Student: The target is the Hpt domain-containing protein from Georgenia: MVDRSSVTQLLGEVGATATAGMIDRFLDMLPARVARLRRAVAAGELPELRDATLSLGCSATMLGAHPLAAACERCRTTDRASAQTALAEVERVAPLTSQELLSALPGLSSGR
The starting nanobody, numbered sequentially along its chain, is: EVQLVESGGGLVQAGGSLRLSCVASGITIGSRTMAWYRQPPGNERDWVATIHREITVYADSVKGRFTVSRDNAKNTLYLQMNSLEPEDTATYYCWDFRSKIWGQGTLVTVSS

Backbone model:
């Protein structure tokens, strides 16, 4: 779910403390971002769905969460008939992505 | 000032169970990324488990036997340890990723 080379690149660009902070903030905000997508789909509001995926998809790409980024892209480009299927993929992948990102934190913050 | 105080350690026979507590002050642990680490005698600290909201991840050596939870009303993090083995003997520490504060630790000794 998470490409380690993207996390390693981020670590080299901004350091371990900043990378861990980005992961922590992403995990903290993820439930609300998924809920926003869910509300947009339930309301049939494709423009809102596209807006709701913008920062989530970008953050997922930056952190190497490519399956989540791809699921977000499908949501961004979906039509009304396929929107529920696109949302279901985000909802399936998001907790797996969270688990992998959370597993990465000890190596970034242990102070070794 | 942030303080973490672990308790609940002691002597237990192999196969037994023990529940550790980590009482926090100076922070509210509810949405914090928190972890348990352990330091076996004469060895380096090893990561045990991490929790962020409802998401938990565990080191392979404890998966299925240990469970992390928290009680936000008591501002307390727990580690439930079941099916204990002599290799689990260590001083156990809780850790707050944001403040980078360790507790003083609580000793768990598992006899064969």
């Amino acid at each position: 779910m998470v490409d380690r080379s993207s996390v390693t690149q981020l670590l080299g660009e901004v350091g371990a403390t900043a990378t861990a902070g980005m992961i922590d903030r992403f995990l903290d905000m993820l439930p609300a971002r998924v809920a926003r997508l869910r509300r947009a789909v339930a309301a049939g509001e494709l423009p809102e769905l596209r807006d709701a995926t913008l920062s989530l998809g970008c953050s997922a790409t930056m952190l190497g969460a490519h399956p989540l980024a791809a699921a977000c892209e499908r949501c961004r480009t979906t039509d009304r008939a396929s929107a529920q299927t696109a949302l279901a993929e985000v909802e399936r992948v998001a907790p797996l992505t969270s688990q992998e990102l959370l597993s990465a934190l000890p190596g970034l913050s242990s102070g070794r | 000032e942030v303080q973490l105080v672990e308790s609940g350690g002691g002597l237990v026979q192999a196969g037994g169970s023990l529940r550790l507590s980590c009482v926090a002050s100076g922070i509210t642990i509810g949405s914090r990324t928190m972890a348990w680490y352990r330091q076996p005698p004469g060895n380096e600290r090893d990561w045990v488990a991490t929790i962020h909201r409802e998401i938990t991840v565990y080191a392979d050596s404890v998966k299925g036997r240990f469970t992390v939870s928290r009680d936000n009303a008591k501002n307390t993090l727990y580690l439930q340890m079941n099916s204990l083995e002599p290799e689990d003997t260590a001083t156990y520490y809780c850790w707050d990723f944001r403040s980078k504060i360790w507790g003083q630790g609580t000793l768990v000794t598992v006899s064969s």

Tutor: The structures we discuss are modeled, so every effect on binding is a prediction rather than a measurement.

Student: What does V57→Y do in CDR2?

Tutor: It makes the nanobody less likely to bind, by the model. V57 rests against the target's Q99 and L102, whereas the tyrosine variant has no reliable pose. The ring may be too bulky here.

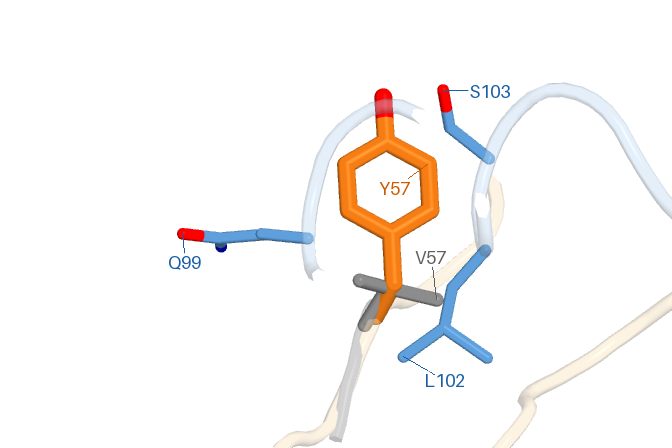
V57→Y is shown beside target Q99, L102 and S103, with the old side chain gray, the new one orange and target residues blue. These views use one predicted model apiece and draw its polar contacts as dashes; the discussion ignores those that don't recur across predictions.

Student: And I51→E, also in CDR2?

Tutor: That mutation is computed to be unfavorable. I51 only grazes target L102, yet glutamate leaves the placement uncertain. Perhaps isoleucine supports the nanobody's own fold, which a charge could disturb.

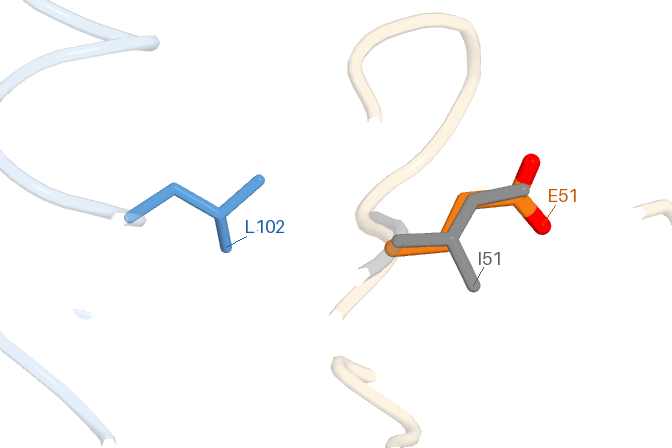
I51→E is shown near target L102.

Student: How about H52→I/F97→S?

Tutor: Binding is less likely, by the model. H52 in CDR2 lies against target L27, D28 and L102, and F97 in CDR3 against L105 and S109. With both rings gone, no dependable pose emerges, though we cannot say which loss matters more.

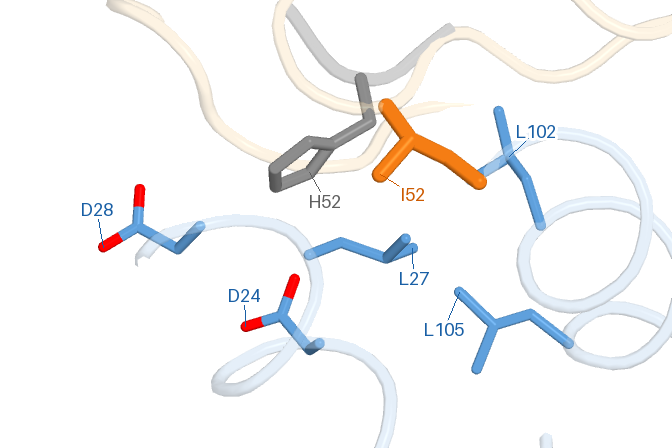
H52→I, overlaid on the parent's pose, appears with target L27, D28 and L102.

Student: What happens with T50→N/I55→L in CDR2?

Tutor: The pair is computed to be favorable and becomes the parent sequence. N50 keeps threonine's contact with target L102 and adds a hydrogen bond to its backbone. Residue 55 shifts from target Q99 and L102 to S98. New hydrogen bonds also link binder S31 to D28, the T33 backbone to D24, and the T56 backbone to Q99. This trial alone cannot divide the credit.

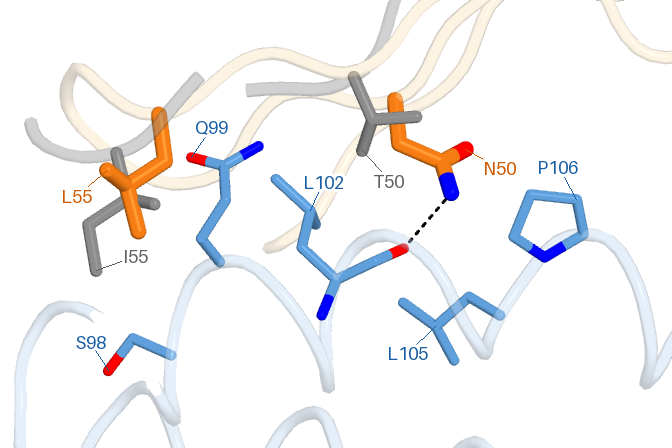
T50→N/I55→L is shown with target S98, Q99 and L102.

Student: What about V57→D?

Tutor: By the model, this variant is far less likely to bind. Valine now sits against target L102 and S103, while aspartate yields no trustworthy pose. Burying a charge beside leucine is probably costly.

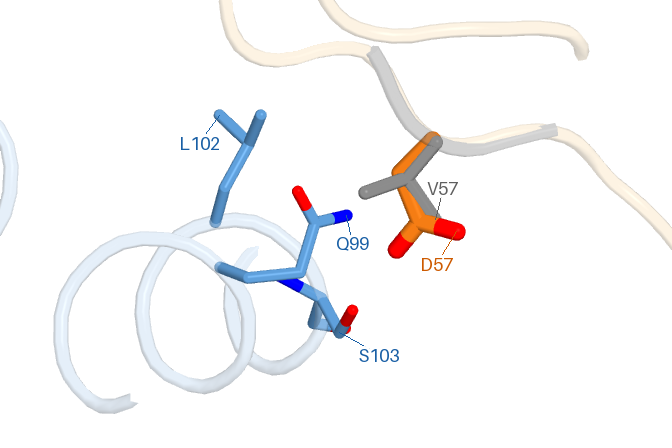
V57→D, overlaid on the parent's pose, appears with target L102 and S103.

Student: And F97→I?

Tutor: It is computed to be roughly neutral, so the parent stays. Isoleucine keeps phenylalanine's contact with target L105 and also reaches A20 and D24. Binder R98 gains contact with D24, but binder W102 leaves target R112. The gains and losses may cancel.

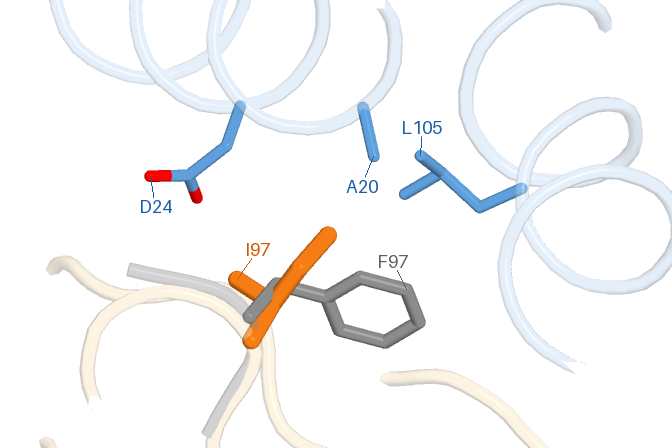
F97→I is shown with target A20, D24 and L105.

Student: What if we revert position 50, with N50→T?

Tutor: The reversal is computed to be unfavorable. Threonine still touches target L102 but loses the bond to its backbone, and the S31 and T33 backbone bonds to target D28 and D24 disappear too. Since L55 remains, this isolates a benefit of asparagine, whose longer amide presumably reaches the backbone more easily.

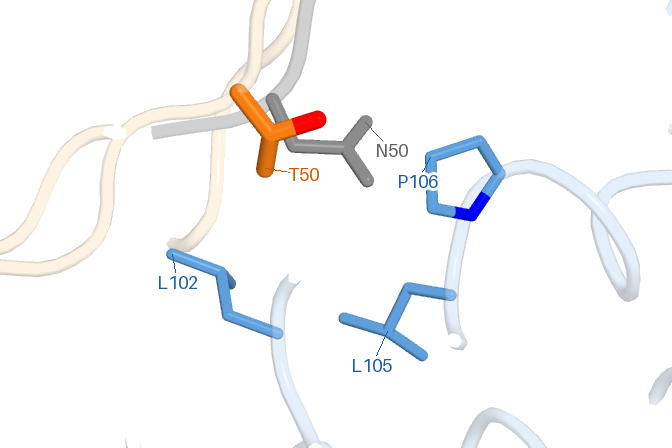
N50→T is shown with target L102, L105 and P106.

Student: How does F97→D fare?

Tutor: It is less likely to bind, by the model. The ring that covers target L105 gives way to a small acid, and the pose becomes uncertain. As isoleucine is tolerated on this parent, the site seems to prefer a hydrophobic group.

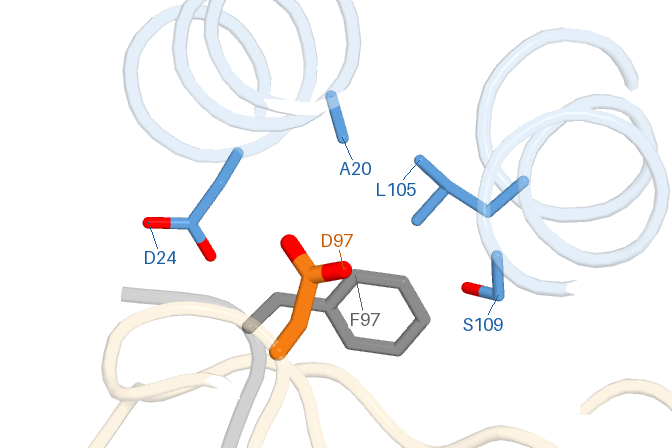
F97→D is shown with target A20, D24 and L105.

Student: And K100→N in CDR3?

Tutor: The computed effect is about nil, and we keep lysine. It leans on target T17, whereas asparagine finds no lasting partner. Again binder R98 gains target D24 and binder W102 loses R112. The T17 contact looks dispensable.

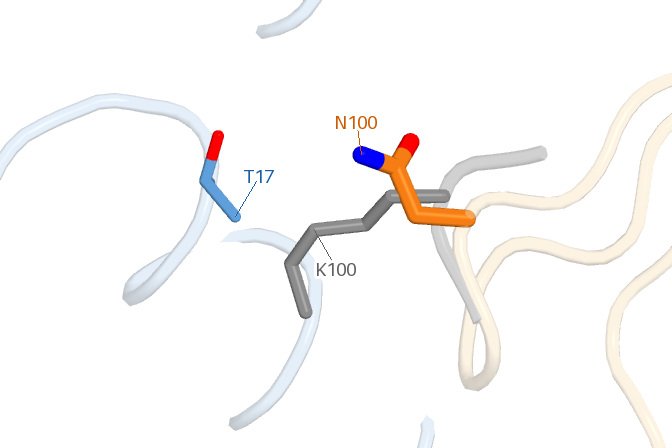
K100→N is shown near target T17.

Student: What does H52→P do?

Tutor: It is computed to be strongly unfavorable. Histidine hydrogen-bonds to the backbone of target L27 and nestles among L27, D28 and L102; the proline variant cannot be placed with confidence. Proline cannot donate that bond and may also distort CDR2.

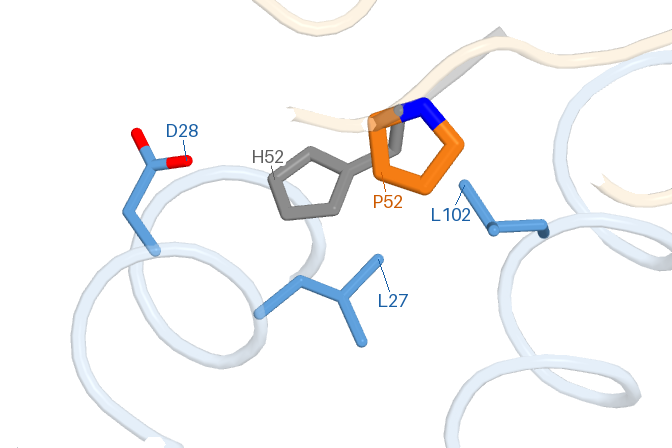
H52→P is shown with target L27, D28 and L102.

Student: What about S31→R in CDR1?

Tutor: The nanobody is more likely to bind, by the model, and this becomes the parent sequence. Serine's hydrogen bond to target D28 is replaced by a salt bridge and side-chain packing. A long, positive residue plausibly suits this acidic patch.

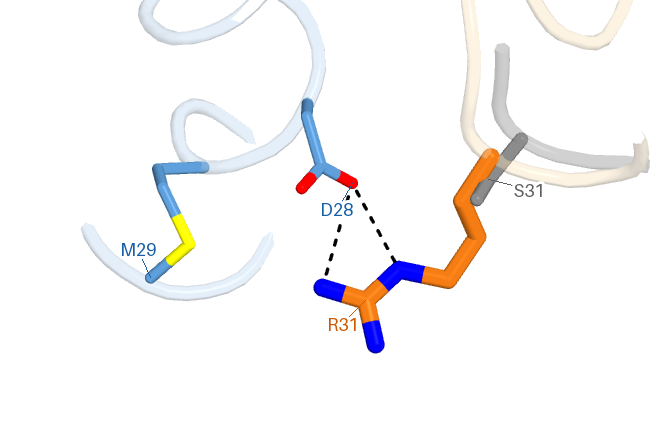
S31→R is shown with target D28 and M29.

Student: And R32→V/H52→W?

Tutor: Together they make binding much less likely, by the model. Residue 32 in CDR1 only brushes target D24 either way. Tryptophan touches target L27, P31 and L102 but loses histidine's backbone bond and D28 contact. Binder R53 also loses its salt bridge and hydrogen bond to D28. The larger ring may displace the loop, although valine could contribute.

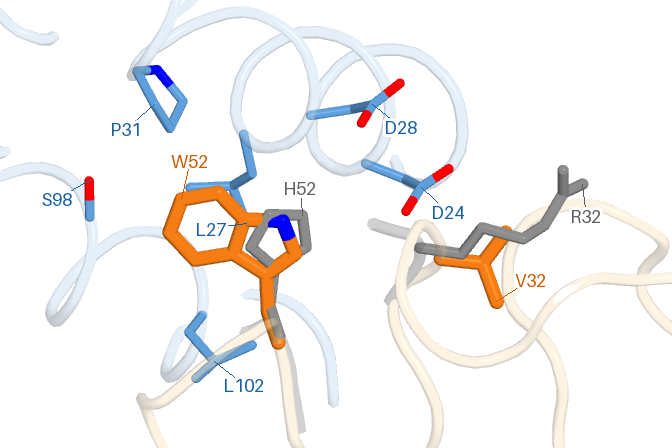
R32→V/H52→W is shown with target D24, L27, D28, P31 and L102.

Student: How about R31→T/T33→I in CDR1?

Tutor: This combination is computed to be unfavorable. T31 hardly reaches target D28, so its salt bridge goes. I33 touches target D24, L102 and L105 but gives up threonine's hydrogen bonds to D24, and binder H52 loses its bond to L27. Added hydrophobic contact apparently cannot replace these polar links.

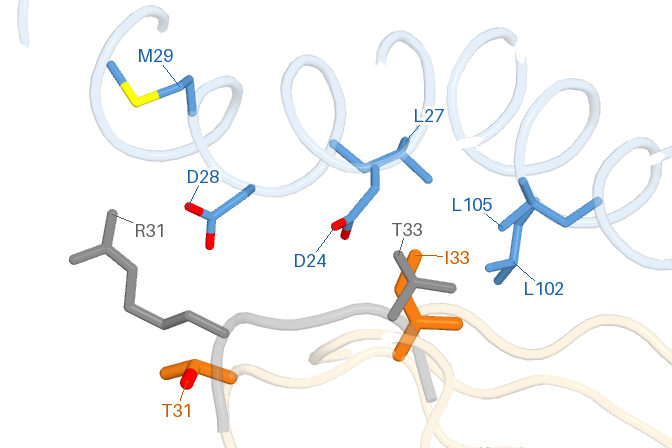
R31→T/T33→I is shown with target D24, D28, L102 and L105.

Student: What does R31→H give?

Tutor: A variant less likely to bind, by the model. Histidine, shorter and mostly uncharged, holds no steady contact where arginine pairs with target D28. Binder T33 also loses its backbone bond and packing with D24, suggesting that arginine helps seat CDR1.

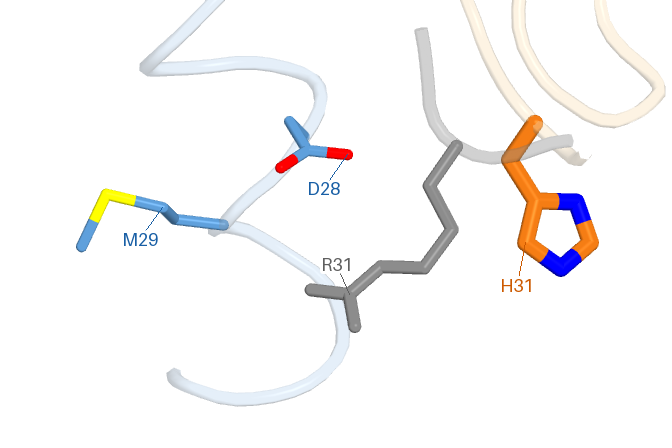
R31→H is shown with target D28 and M29.

Student: And R32→H?

Tutor: That is computed to be favorable, and we carry it into the parent sequence. Both residues merely skim target D24. Elsewhere, binder H52 loses contact with L102, and binder R98 comes near the similarly charged target R25. These contacts do not explain the gain.

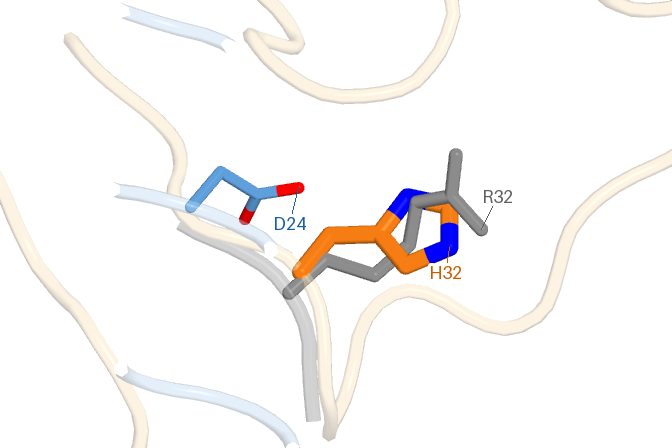
R32→H is shown near target D24.

Student: What happens with V57→D/F97→I?

Tutor: By the model, the pair is less likely to bind. This time D57 keeps valine's contacts with target L102 and S103 and hydrogen-bonds to S103. I97 adds target D24 to A20 and L105, and binder Y37 meets G111. However, binder H52 loses its bond to L27 and binder R98 its packing on D24. These losses may outweigh the gains, with neither mutation singled out.

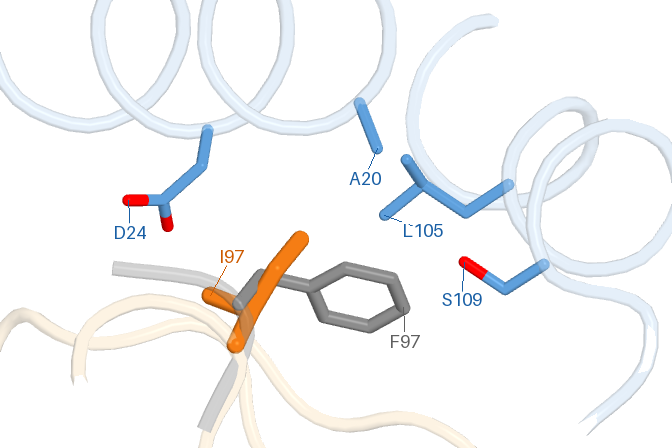
The F97→I part of this pair is shown with target A20, D24 and L105.

Student: And F97→I alone on this parent?

Tutor: Here it is computed to be unfavorable, though it was neutral earlier. Isoleucine keeps target A20 and L105 and adds D24, while binder R98 moves away from target R25. Neither change explains the decline, but a mutation's predicted effect can evidently depend on the surrounding sequence.

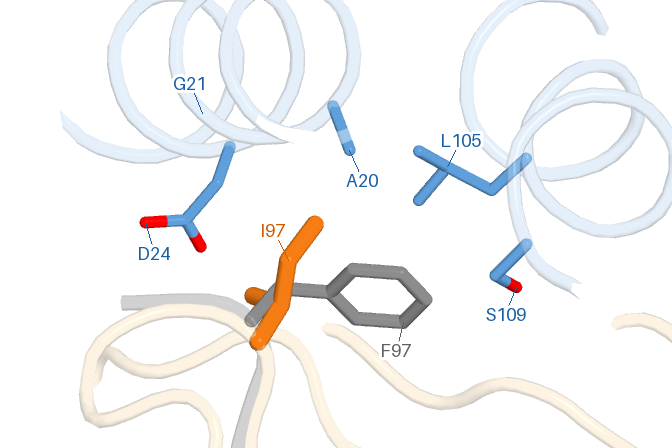
F97→I is shown with target A20, G21, D24 and L105.

Student: What about T33→I/N50→T?

Tutor: It is computed to be very unfavorable. I33 touches target D24, L27, L102 and L105, and binder H52 and F97 pick up L102 and S109, respectively. But the hydrogen bonds from positions 33, 50 and 52 to target D24, L102 and L27 vanish, as does the packing of binder R31 and H52 against D28. Again, extra packing seems a poor trade for hydrogen bonds.

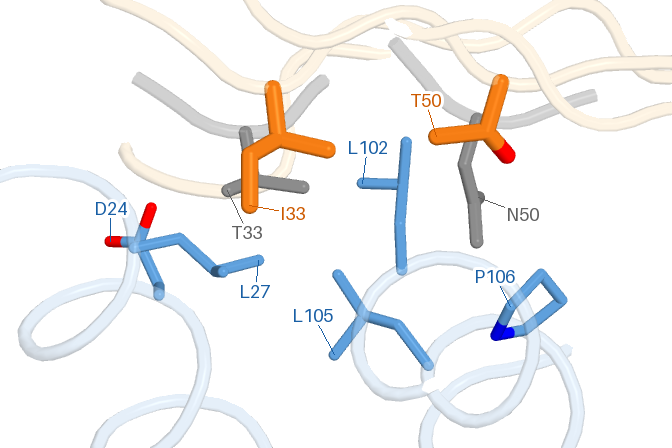
T33→I/N50→T is shown with target D24, L27, L102 and L105.

Student: Which design comes out best?

Tutor: The one carrying S31→R/R32→H/T50→N/I55→L. By the model, it is far more likely to bind than the start, and its interface is predicted with confidence: EVQLVESGGGLVQAGGSLRLSCVASGITIGRHTMAWYRQPPGNERDWVANIHRELTVYADSVKGRFTVSRDNAKNTLYLQMNSLEPEDTATYYCWDFRSKIWGQGTLVTVSS

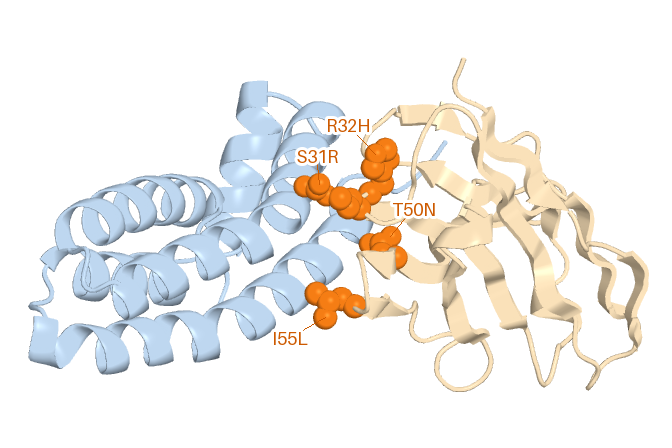
The final complex shows the target in pale blue, the binder in pale orange and the mutated side chains as orange spheres.

Student: So what does this target want from a binder?

Tutor: The predictions favor positive and hydrogen-bonding groups facing its acidic D24 and D28. Binder R31 and R53 pair with D28, R98 pairs with both, and T33 bonds to D24. They also favor side chains that reach the target's backbone: N50 at L102 and H52 at L27.

Around these, they favor a compact hydrophobic V57 against target L102 and S103, and F97 over A20 and L105, with framework W47 resting on P106. Binder H32 is preferred to arginine for unclear reasons, L55 is never tested alone, and K100 seems replaceable.

They disfavor acids at binder positions 51, 57 and 97, tyrosine at 57, proline at 52 and histidine at 31. Combinations that exchange the hydrogen bonds at 33 or 52 for hydrophobic bulk are also computed to be unfavorable.